# A helical minibinder against a cyclic nucleotide-binding domain-containing protein

The target is a cyclic nucleotide-binding domain-containing protein, possibly just one domain of it. Its binding site consists mostly of loops, with aromatic and acidic side chains beside a few strand residues.

Target sequence: MHYQVININENLSQLSELWSPKVVGEINDFQFKLVKIAGDFIWHEHQGADKVFIVLEGEMFIAFRDGQVKISKGEMFIVPGGAEQKPFAEKECHIMLVEPKGAVNSGGTESE

The starting binder has 64 residues and three helices: RKLTPRDYYNIARYLKDEVDQGIDVEETKKLMRKVAESFLENAGKSKSERALQAYRIFYEVLSQ

In silico complex, binder last:
Amino acid sequence: MHYQVININENLSQLSELWSPKVVGEINDFQFKLVKIAGDFIWHEHQGADKVFIVLEGEMFIAFRDGQVKISKGEMFIVPGGAEQKPFAEKECHIMLVEPKGAVNSGGTESE
Amino acid sequence: RKLTPRDYYNIARYLKDEVDQGIDVEETKKLMRKVAESFLENAGKSKSERALQAYRIFYEVLSQ
């Protein structure tokens, strides 16, 4: 068995595009993804599972239909499964996402 | 808040990458249709490089 340390900053440096998640690790059925964001995404929801946002640099917001949260460097927020959400950032923000692996070639019975 | 051509491009590319990986393809295409409709209403006449790139992505993915 070999042991590997995952360097977050090194992996972030490999990201050249905004909104382009890179999987950097997996534990059980969950993936750890790094992504750089700026600007707005659209309203959307993820079915069936909670999703974690961890802010590594900068700050971001997540709008919900009944409120909004600000997540600053060193903070994390858990979006409940099924909640409609709109993430956005005024300036480039570096985040880690923790969420279940998506259903590959599922068709129409499962979604994420 | 109004999406910019850059936002549309980033969203389109994000969703295309998920479709290409086979991740939640039906849900992802549904979301892409919503984005494409918003794009045509708000930025469909834009000649910016990002708007043209977004349009190409929408067409490529949604015409399949």
């Amino acid at each position: 068995m070999h042991y590997q340390v995952i360097n977050i900053n090194e992996n972030l440096s490999q990201l050249s595009e905004l909104w382009s998640p890179k999987v950097v690790g997996e534990i059980n059925d969950f993936q750890f993804k790094l992504v750089k964001i700026a600007g707005d995404f659209i309203w959307h929801e993820h079915q069936g599972a909670d999703k974690v946002f961890i802010v590594l640099e900068g700050e971001m917001f997540i709008a919900f239909r009944d409120g909004q949260v600000k997540i600053s460097k060193g903070e994390m927020f858990i979006v409940p499964g099924g909640a409609e959400q709109k993430p956005f950032a005024e300036k480039e923000c570096h985040i880690m996402l923790v969420e279940p692996k998506g259903a590959v070639n599922s068709g129409g019975t499962e979604s994420e | 808040r109004k999406l910019t051509p850059r936002d549309y491009y980033n969203i389109a590319r994000y969703l295309k990458d998920e479709v290409d990986q086979g991740i939640d393809v039906e849900e992802t295409k549904k979301l892409m249709r919503k984005v494409a409709e918003s794009f045509l209403e708000n930025a469909g006449k834009s000649k910016s490089e990002r708007a043209l790139q977004a349009y190409r992505i929408f067409y490529e993915v949604l015409s399949q």

All structures and binding effects here are computed, not measured, and may be mistaken. Every replacement is in the binder, and each candidate is built on the best design so far.

Initially, binder Arg1, Leu3 and Asp7 gather around target Asp40. Helix 1 lies along target Trp19, Pro21 and Phe41, helix 2 meets target Ile42, and the connecting loop reaches target Ala103.

## Around the target's Asp40 loop

Versus the starting design, Asp7Arg with Leu31Trp is predicted to bind worse. In helix 1, Asp7 hydrogen-bonds to the backbone of target Asp40, despite their like charges, while Leu31 in helix 2 rests against target Ile42. Arginine might seem a natural partner for Asp40, but both new side chains are much larger and may not fit. The candidate has no reliable placement, so we discard it.

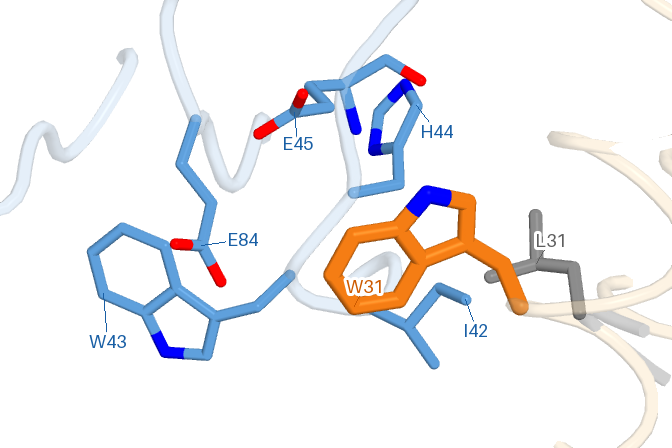
Leu31Trp near target Ile42, Trp43 and His44, with the old side chain gray, the new one orange and target residues blue. The close-ups each come from a single predicted structure, whose polar contacts are dashed; only those that persist from model to model count as bonds in the text.

Looking at Leu3Phe with Glu26Arg, the predicted binding verdict is unfavorable. Leu3, in the N-terminal loop, leans on target Asp40, and Glu26 in helix 2 has no lasting partner. The binder's position becomes uncertain. A rigid ring may fit poorly in leucine's place, though the charge reversal could also matter.

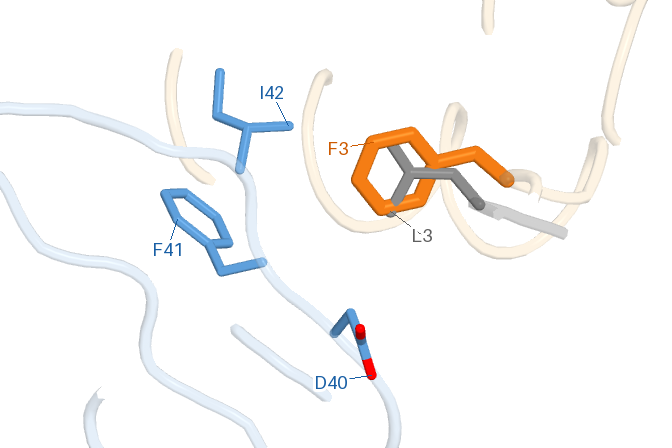
Leu3Phe beside target Asp40, Phe41 and Ile42.

The Asp7Ala, Gly22Glu variant looks, in prediction, like a far worse binder than the starting design, and it finds no dependable pose. Alanine cannot make the side-chain hydrogen bond to the backbone of target Asp40. Gly22, in the connecting loop, only brushes target Ala103 to Asn105, and glutamate could crowd that approach or restrict the turn.

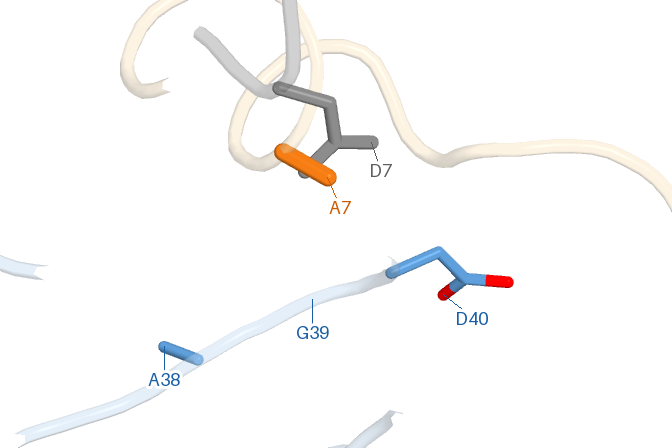
Asp7Ala near target Ala38, Gly39 and Asp40.

Given Arg1Leu and Glu27Lys, the variant is expected to fall short of the starting design in binding. Arg1 forms a salt bridge with target Asp40, although it also sits near the positive target Lys86. Leucine gives up both the attraction and the repulsion. Glu27 in helix 2 has no consistent contact here, and without a trustworthy new pose we cannot apportion the loss.

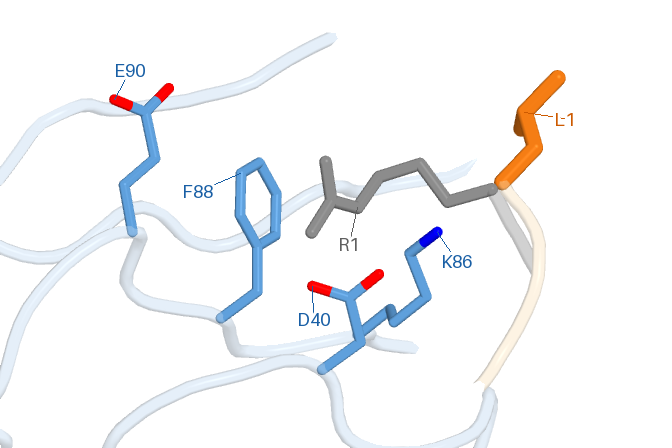
Arg1Leu among target Asp40, Lys86, Phe88 and Glu90.

Versus the starting design, Asp7Ala with Asp24Asn is predicted to bind worse. In the connecting loop, Asp24 hydrogen-bonds to the backbone of target Ala103 through both its main chain and its side chain. Asparagine keeps the size but drops the charge, while position 7 again loses its hydrogen-bonding group. No clear pose emerges, perhaps because two polar anchors are disturbed together.

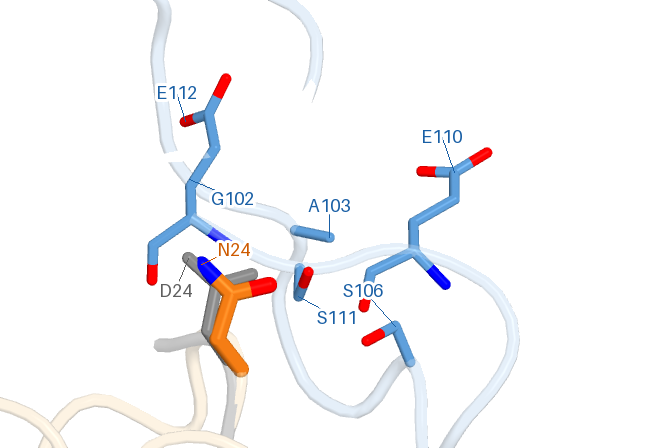
Asp24Asn near target Gly102 and Ala103, with the variant laid onto the earlier design's pose.

## Helix 1 and the Trp19 surface

Looking at Tyr9His with Asn10Asp, the computed binding verdict is strongly unfavorable. Both lie in helix 1, where Tyr9 grazes target Glu17 and Asn10 lies against target Trp19. The complex is no longer well defined. Plausibly, a negative charge is unwelcome against an indole ring and close to a glutamate, but the histidine may contribute too.

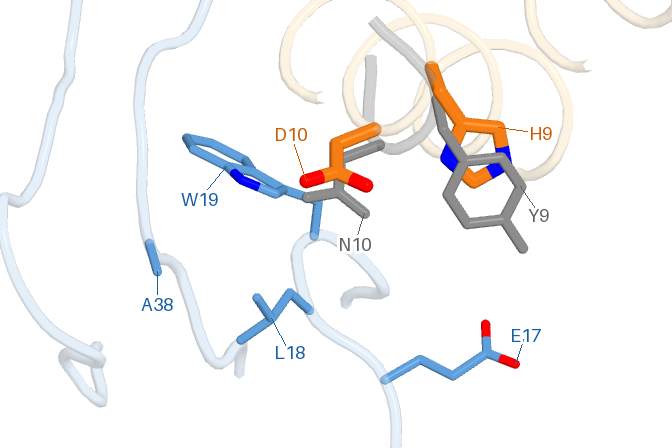
Asn10Asp and Tyr9His near target Glu17, Leu18 and Trp19.

The Ile11Met, Val25Tyr variant looks like a far better binder than the starting design in the prediction, and becomes the best design so far. Ile11 in helix 1 touched target Phe41 and Ile42, whereas Met11 meets Trp19 and Phe41. Val25 in helix 2 had no steady partner, and Tyr25 only skims target Asn105.

The whole binder shifts. Its Leu3 reaches target Trp19, and its Arg1 trades the salt bridge with target Asp40 for hydrogen bonds made through its own backbone. Binder Asp7 loses both its hydrogen bond and its charge conflict with Asp40. I would infer that this new seating explains the gain, without crediting either replacement alone.

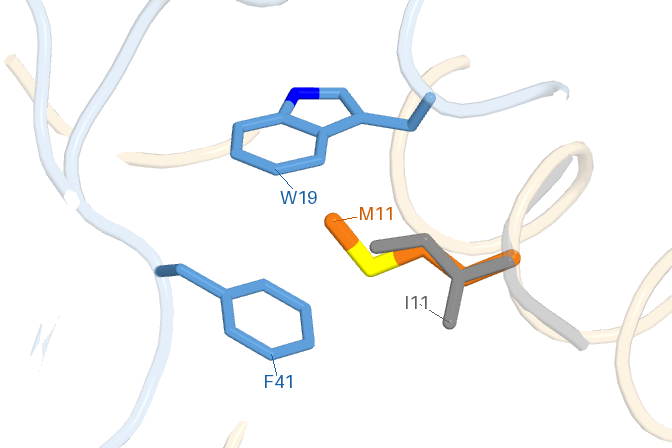
Ile11Met beside target Trp19 and Phe41, with the old binder laid onto the new pose.

Given Met11Leu and Ser38Val, the variant is expected to fall far short of the best design so far in binding, and it lacks a credible pose. Leucine is still hydrophobic, but its shape may suit target Trp19 and Phe41 poorly. Alternatively, Ser38 in helix 2 lies just within reach of target Ile42, where a branched valine could crowd the interface or weaken the helix.

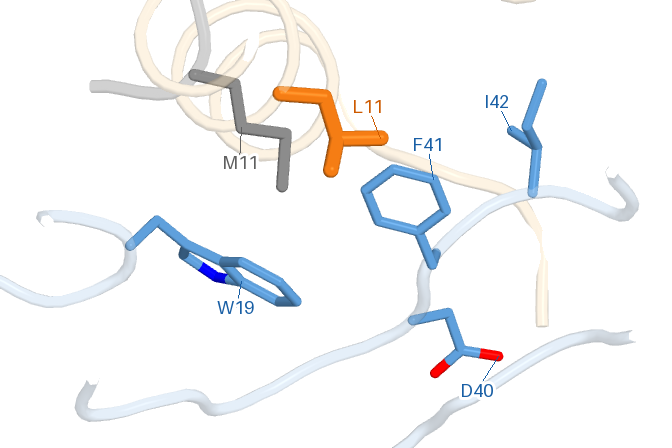
Met11Leu near target Trp19, Asp40, Phe41 and Ile42.

## Helices 2 and 3

Versus the best design so far, Glu49Lys with Tyr55Lys is predicted to bind better, and both are carried forward. These helix 3 positions make no steady target contact before or after, so contacts do not explain the gain. Added positive charge might complement this acidic target at a distance, or the binder's own fold might benefit.

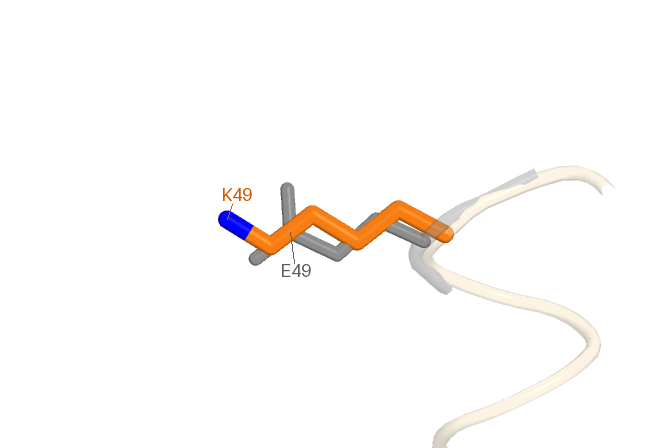
Glu49Lys, with no target residue close enough to be drawn.

Looking at Lys34Arg with Val35Pro, the predicted binding verdict is strongly unfavorable. In helix 2, Lys34 forms a salt bridge with target Glu45, and Val35 nestles against target Phe41 and Ile42. Arginine preserves the charge, so proline is my main suspect: it lacks the amide hydrogen a helix needs. The candidate has no convincing placement in which to check this.

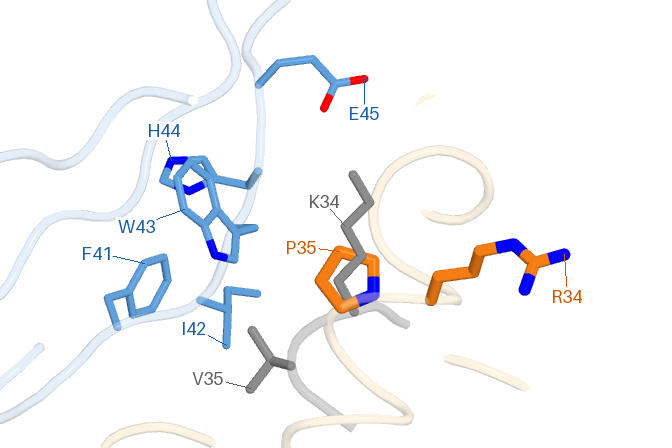
Val35Pro and Lys34Arg beside target Phe41 to Glu45, with the variant laid onto the earlier design's pose.

The Asp24Tyr, Val35Tyr variant is modelled as a far worse binder than the best design so far. Asp24 fits against target Gly102 and hydrogen-bonds to the backbone of Ala103, while Val35 occupies the hydrophobic patch at target Phe41 and Ile42. With the tyrosines, the docking becomes unreliable, suggesting that at least one of these spots has no room for a ring.

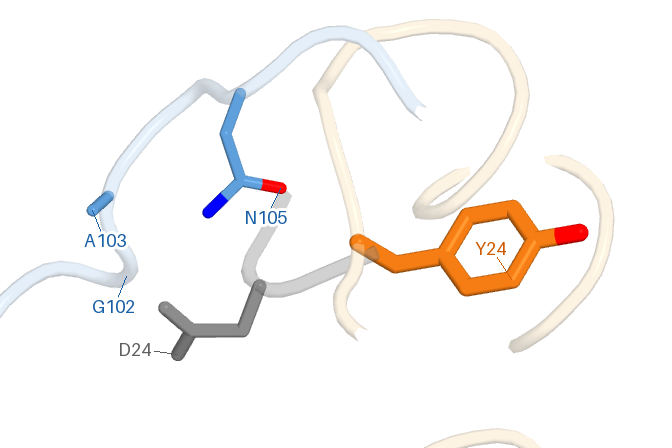
Asp24Tyr near target Gly102, Ala103 and Asn105, with the variant laid onto the earlier design's pose.

## The aromatic surface and its flanking loops

Given Met11Ile and Tyr14Trp, the variant is expected to surpass the best design so far in binding, and it takes over. The restored Ile11 keeps methionine's contacts with target Trp19 and Phe41, so this seating does not require methionine. Tyr14 in helix 1 touched target Pro21 and hydrogen-bonded to Lys33. Trp14 gives up that bond but spreads across target Trp19, Pro21, Val35 and Leu97.

Elsewhere, binder Leu3 gains target Phe41 and binder Ile23 gains target Lys101, while binder Asp24 loosens its hold on target Gly102 and Ala103. The indole's broader hydrophobic coverage is the likeliest benefit, although it is not tested alone.

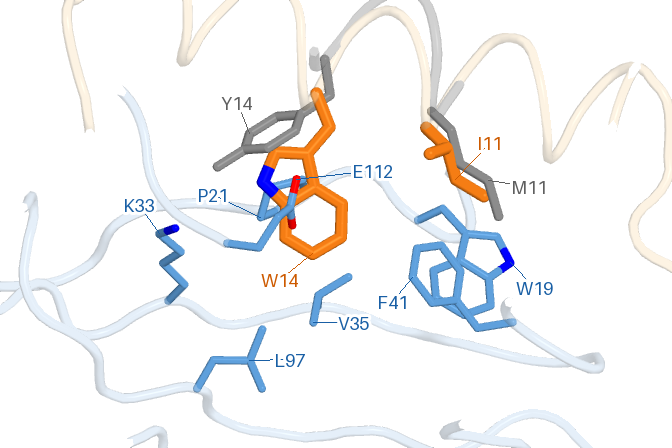
Tyr14Trp and Met11Ile among target Trp19, Pro21, Lys33, Val35, Phe41 and Leu97.

Versus the best design so far, Asp7Ala with Asp24Asn is predicted to bind about equally well, and is not adopted. Asp7 now lies against target Trp19, which alanine only just reaches. Asn24 keeps the main-chain hydrogen bond to target Lys101 and adds bonds to the backbone of Pro100 and Lys101, as the pose shifts. This same pair was harmful in the starting design, so its cost seems to depend on how the binder is seated.

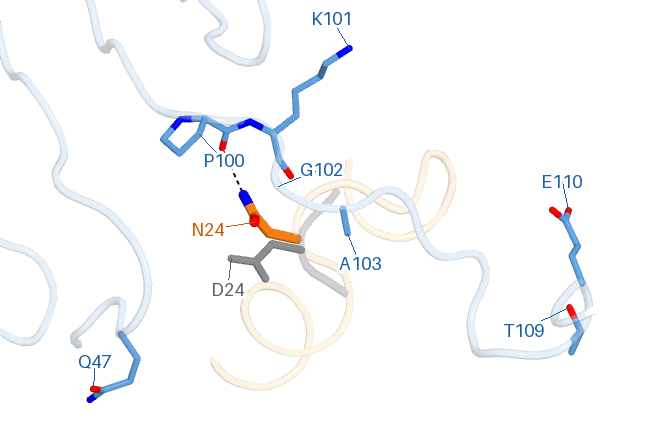
Asp24Asn near target Pro100, Lys101, Gly102 and Ala103.

Looking at Leu3Asn with Gly22Ser, the computed binding verdict is strongly unfavorable. Leu3 sits among target Trp19, Gly39, Asp40 and Phe41, whereas Asn3 keeps only Asp40, hydrogen-bonding to its backbone. Ser22 loses glycine's faint contact with target Ala103 and Val104. The binder moves, its Arg1 loses the main-chain pairing with target Asp40, and its Ile23 leaves target Lys101. New hydrogen bonds apparently cannot repay the lost packing, though serine may also strain the turn.

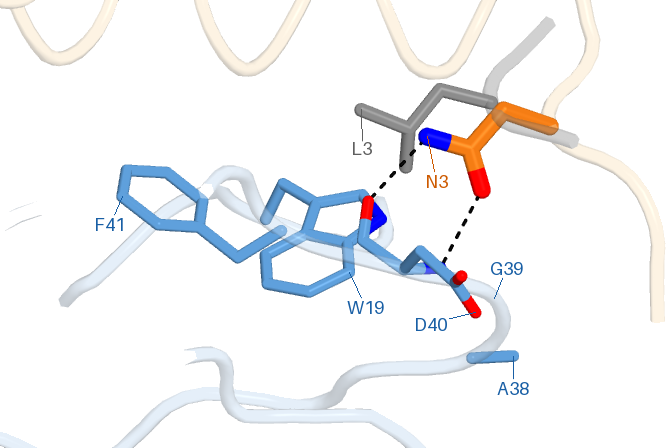
Leu3Asn among target Trp19, Gly39, Asp40 and Phe41.

## The edge at Lys101 and Gln47

The Gln21Phe, Ile23Ala variant looks, in prediction, like a worse binder than the best design so far. Position 21, at the end of helix 1, has no stable target contact with either side chain. In the loop, Ile23 rests against target Lys101, while Ala23 merely grazes Gly102, and the pose shifts. The shorter side chain probably gives up useful packing for which the phenylalanine offers no return.

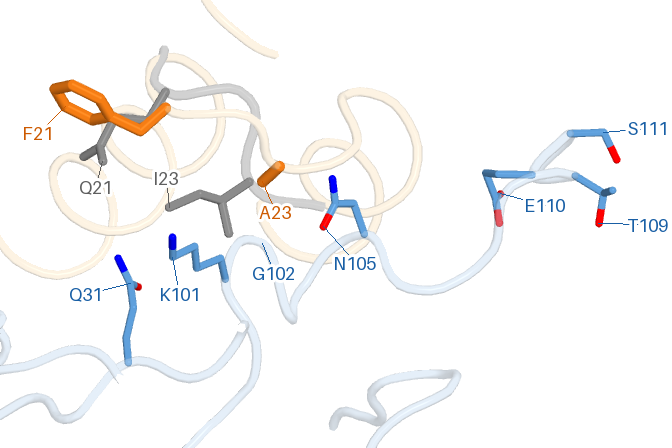
Ile23Ala and Gln21Phe near target Lys101, Gly102 and Asn105.

Given Glu27Ser and Leu31Phe, the variant is expected to fall far short of the best design so far in binding. Glu27 now lies against target Gln47 and hydrogen-bonds to its backbone, and serine loses both interactions. Phe31 keeps leucine's contacts with target Phe41, Ile42 and His44 and adds His46, but the binder shifts and its Val35 loses target Phe41. The ring may wedge helix 2 away just as a polar anchor disappears.

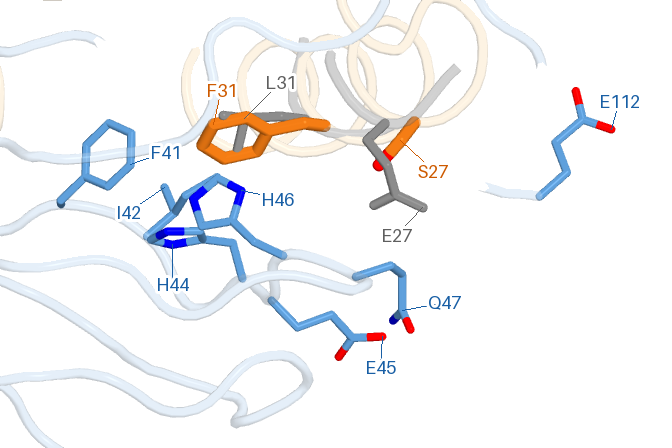
Leu31Phe and Glu27Ser near target Phe41, Ile42, His44, His46 and Gln47.

## What this target wants

The best design overall carries Tyr14Trp, Val25Tyr, Glu49Lys and Tyr55Lys. It has a confidently modelled interface and is predicted to bind far better than the starting design.

Final sequence: RKLTPRDYYNIARWLKDEVDQGIDYEETKKLMRKVAESFLENAGKSKSKRALQAKRIFYEVLSQ

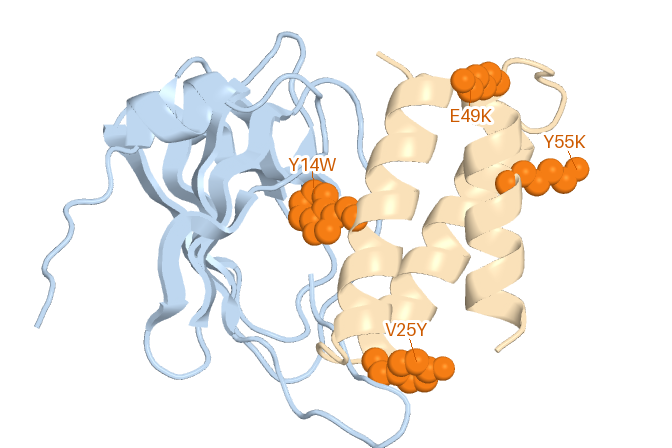
The final complex, with the target pale blue, the binder pale orange and side chains that differ from the start as orange spheres.

The predictions favor a hydrophobic core over target Trp19, Pro21, Phe41 and Ile42. On the binder, that means leucine at 3, isoleucine or methionine at 11, and tryptophan at 14 reaching toward target Val35 and Leu97. Helix 2 does best with the aliphatic Leu31 and Val35.

Around this core, the favored design pairs binder Arg6 and Asn10 with target Glu17, binder Glu18 with target Lys33, and binder Lys34 with target Glu45. Binder Glu27 holds the backbone of target Gln47, the main chains of binder Arg1 and Asp24 meet target Asp40 and Lys101, and binder Ile23 leans on Lys101. Tyr25 and the helix 3 lysines accompany predicted gains without a clear contact explanation.

Since every candidate pairs two replacements, the cautions are inferences. The predictions disfavor rings at binder positions 3, 24, 31 and 35, proline in helix 2, a polar residue at 3, an acid at 10, replacing Gly22, and shortening Ile23 or Glu27.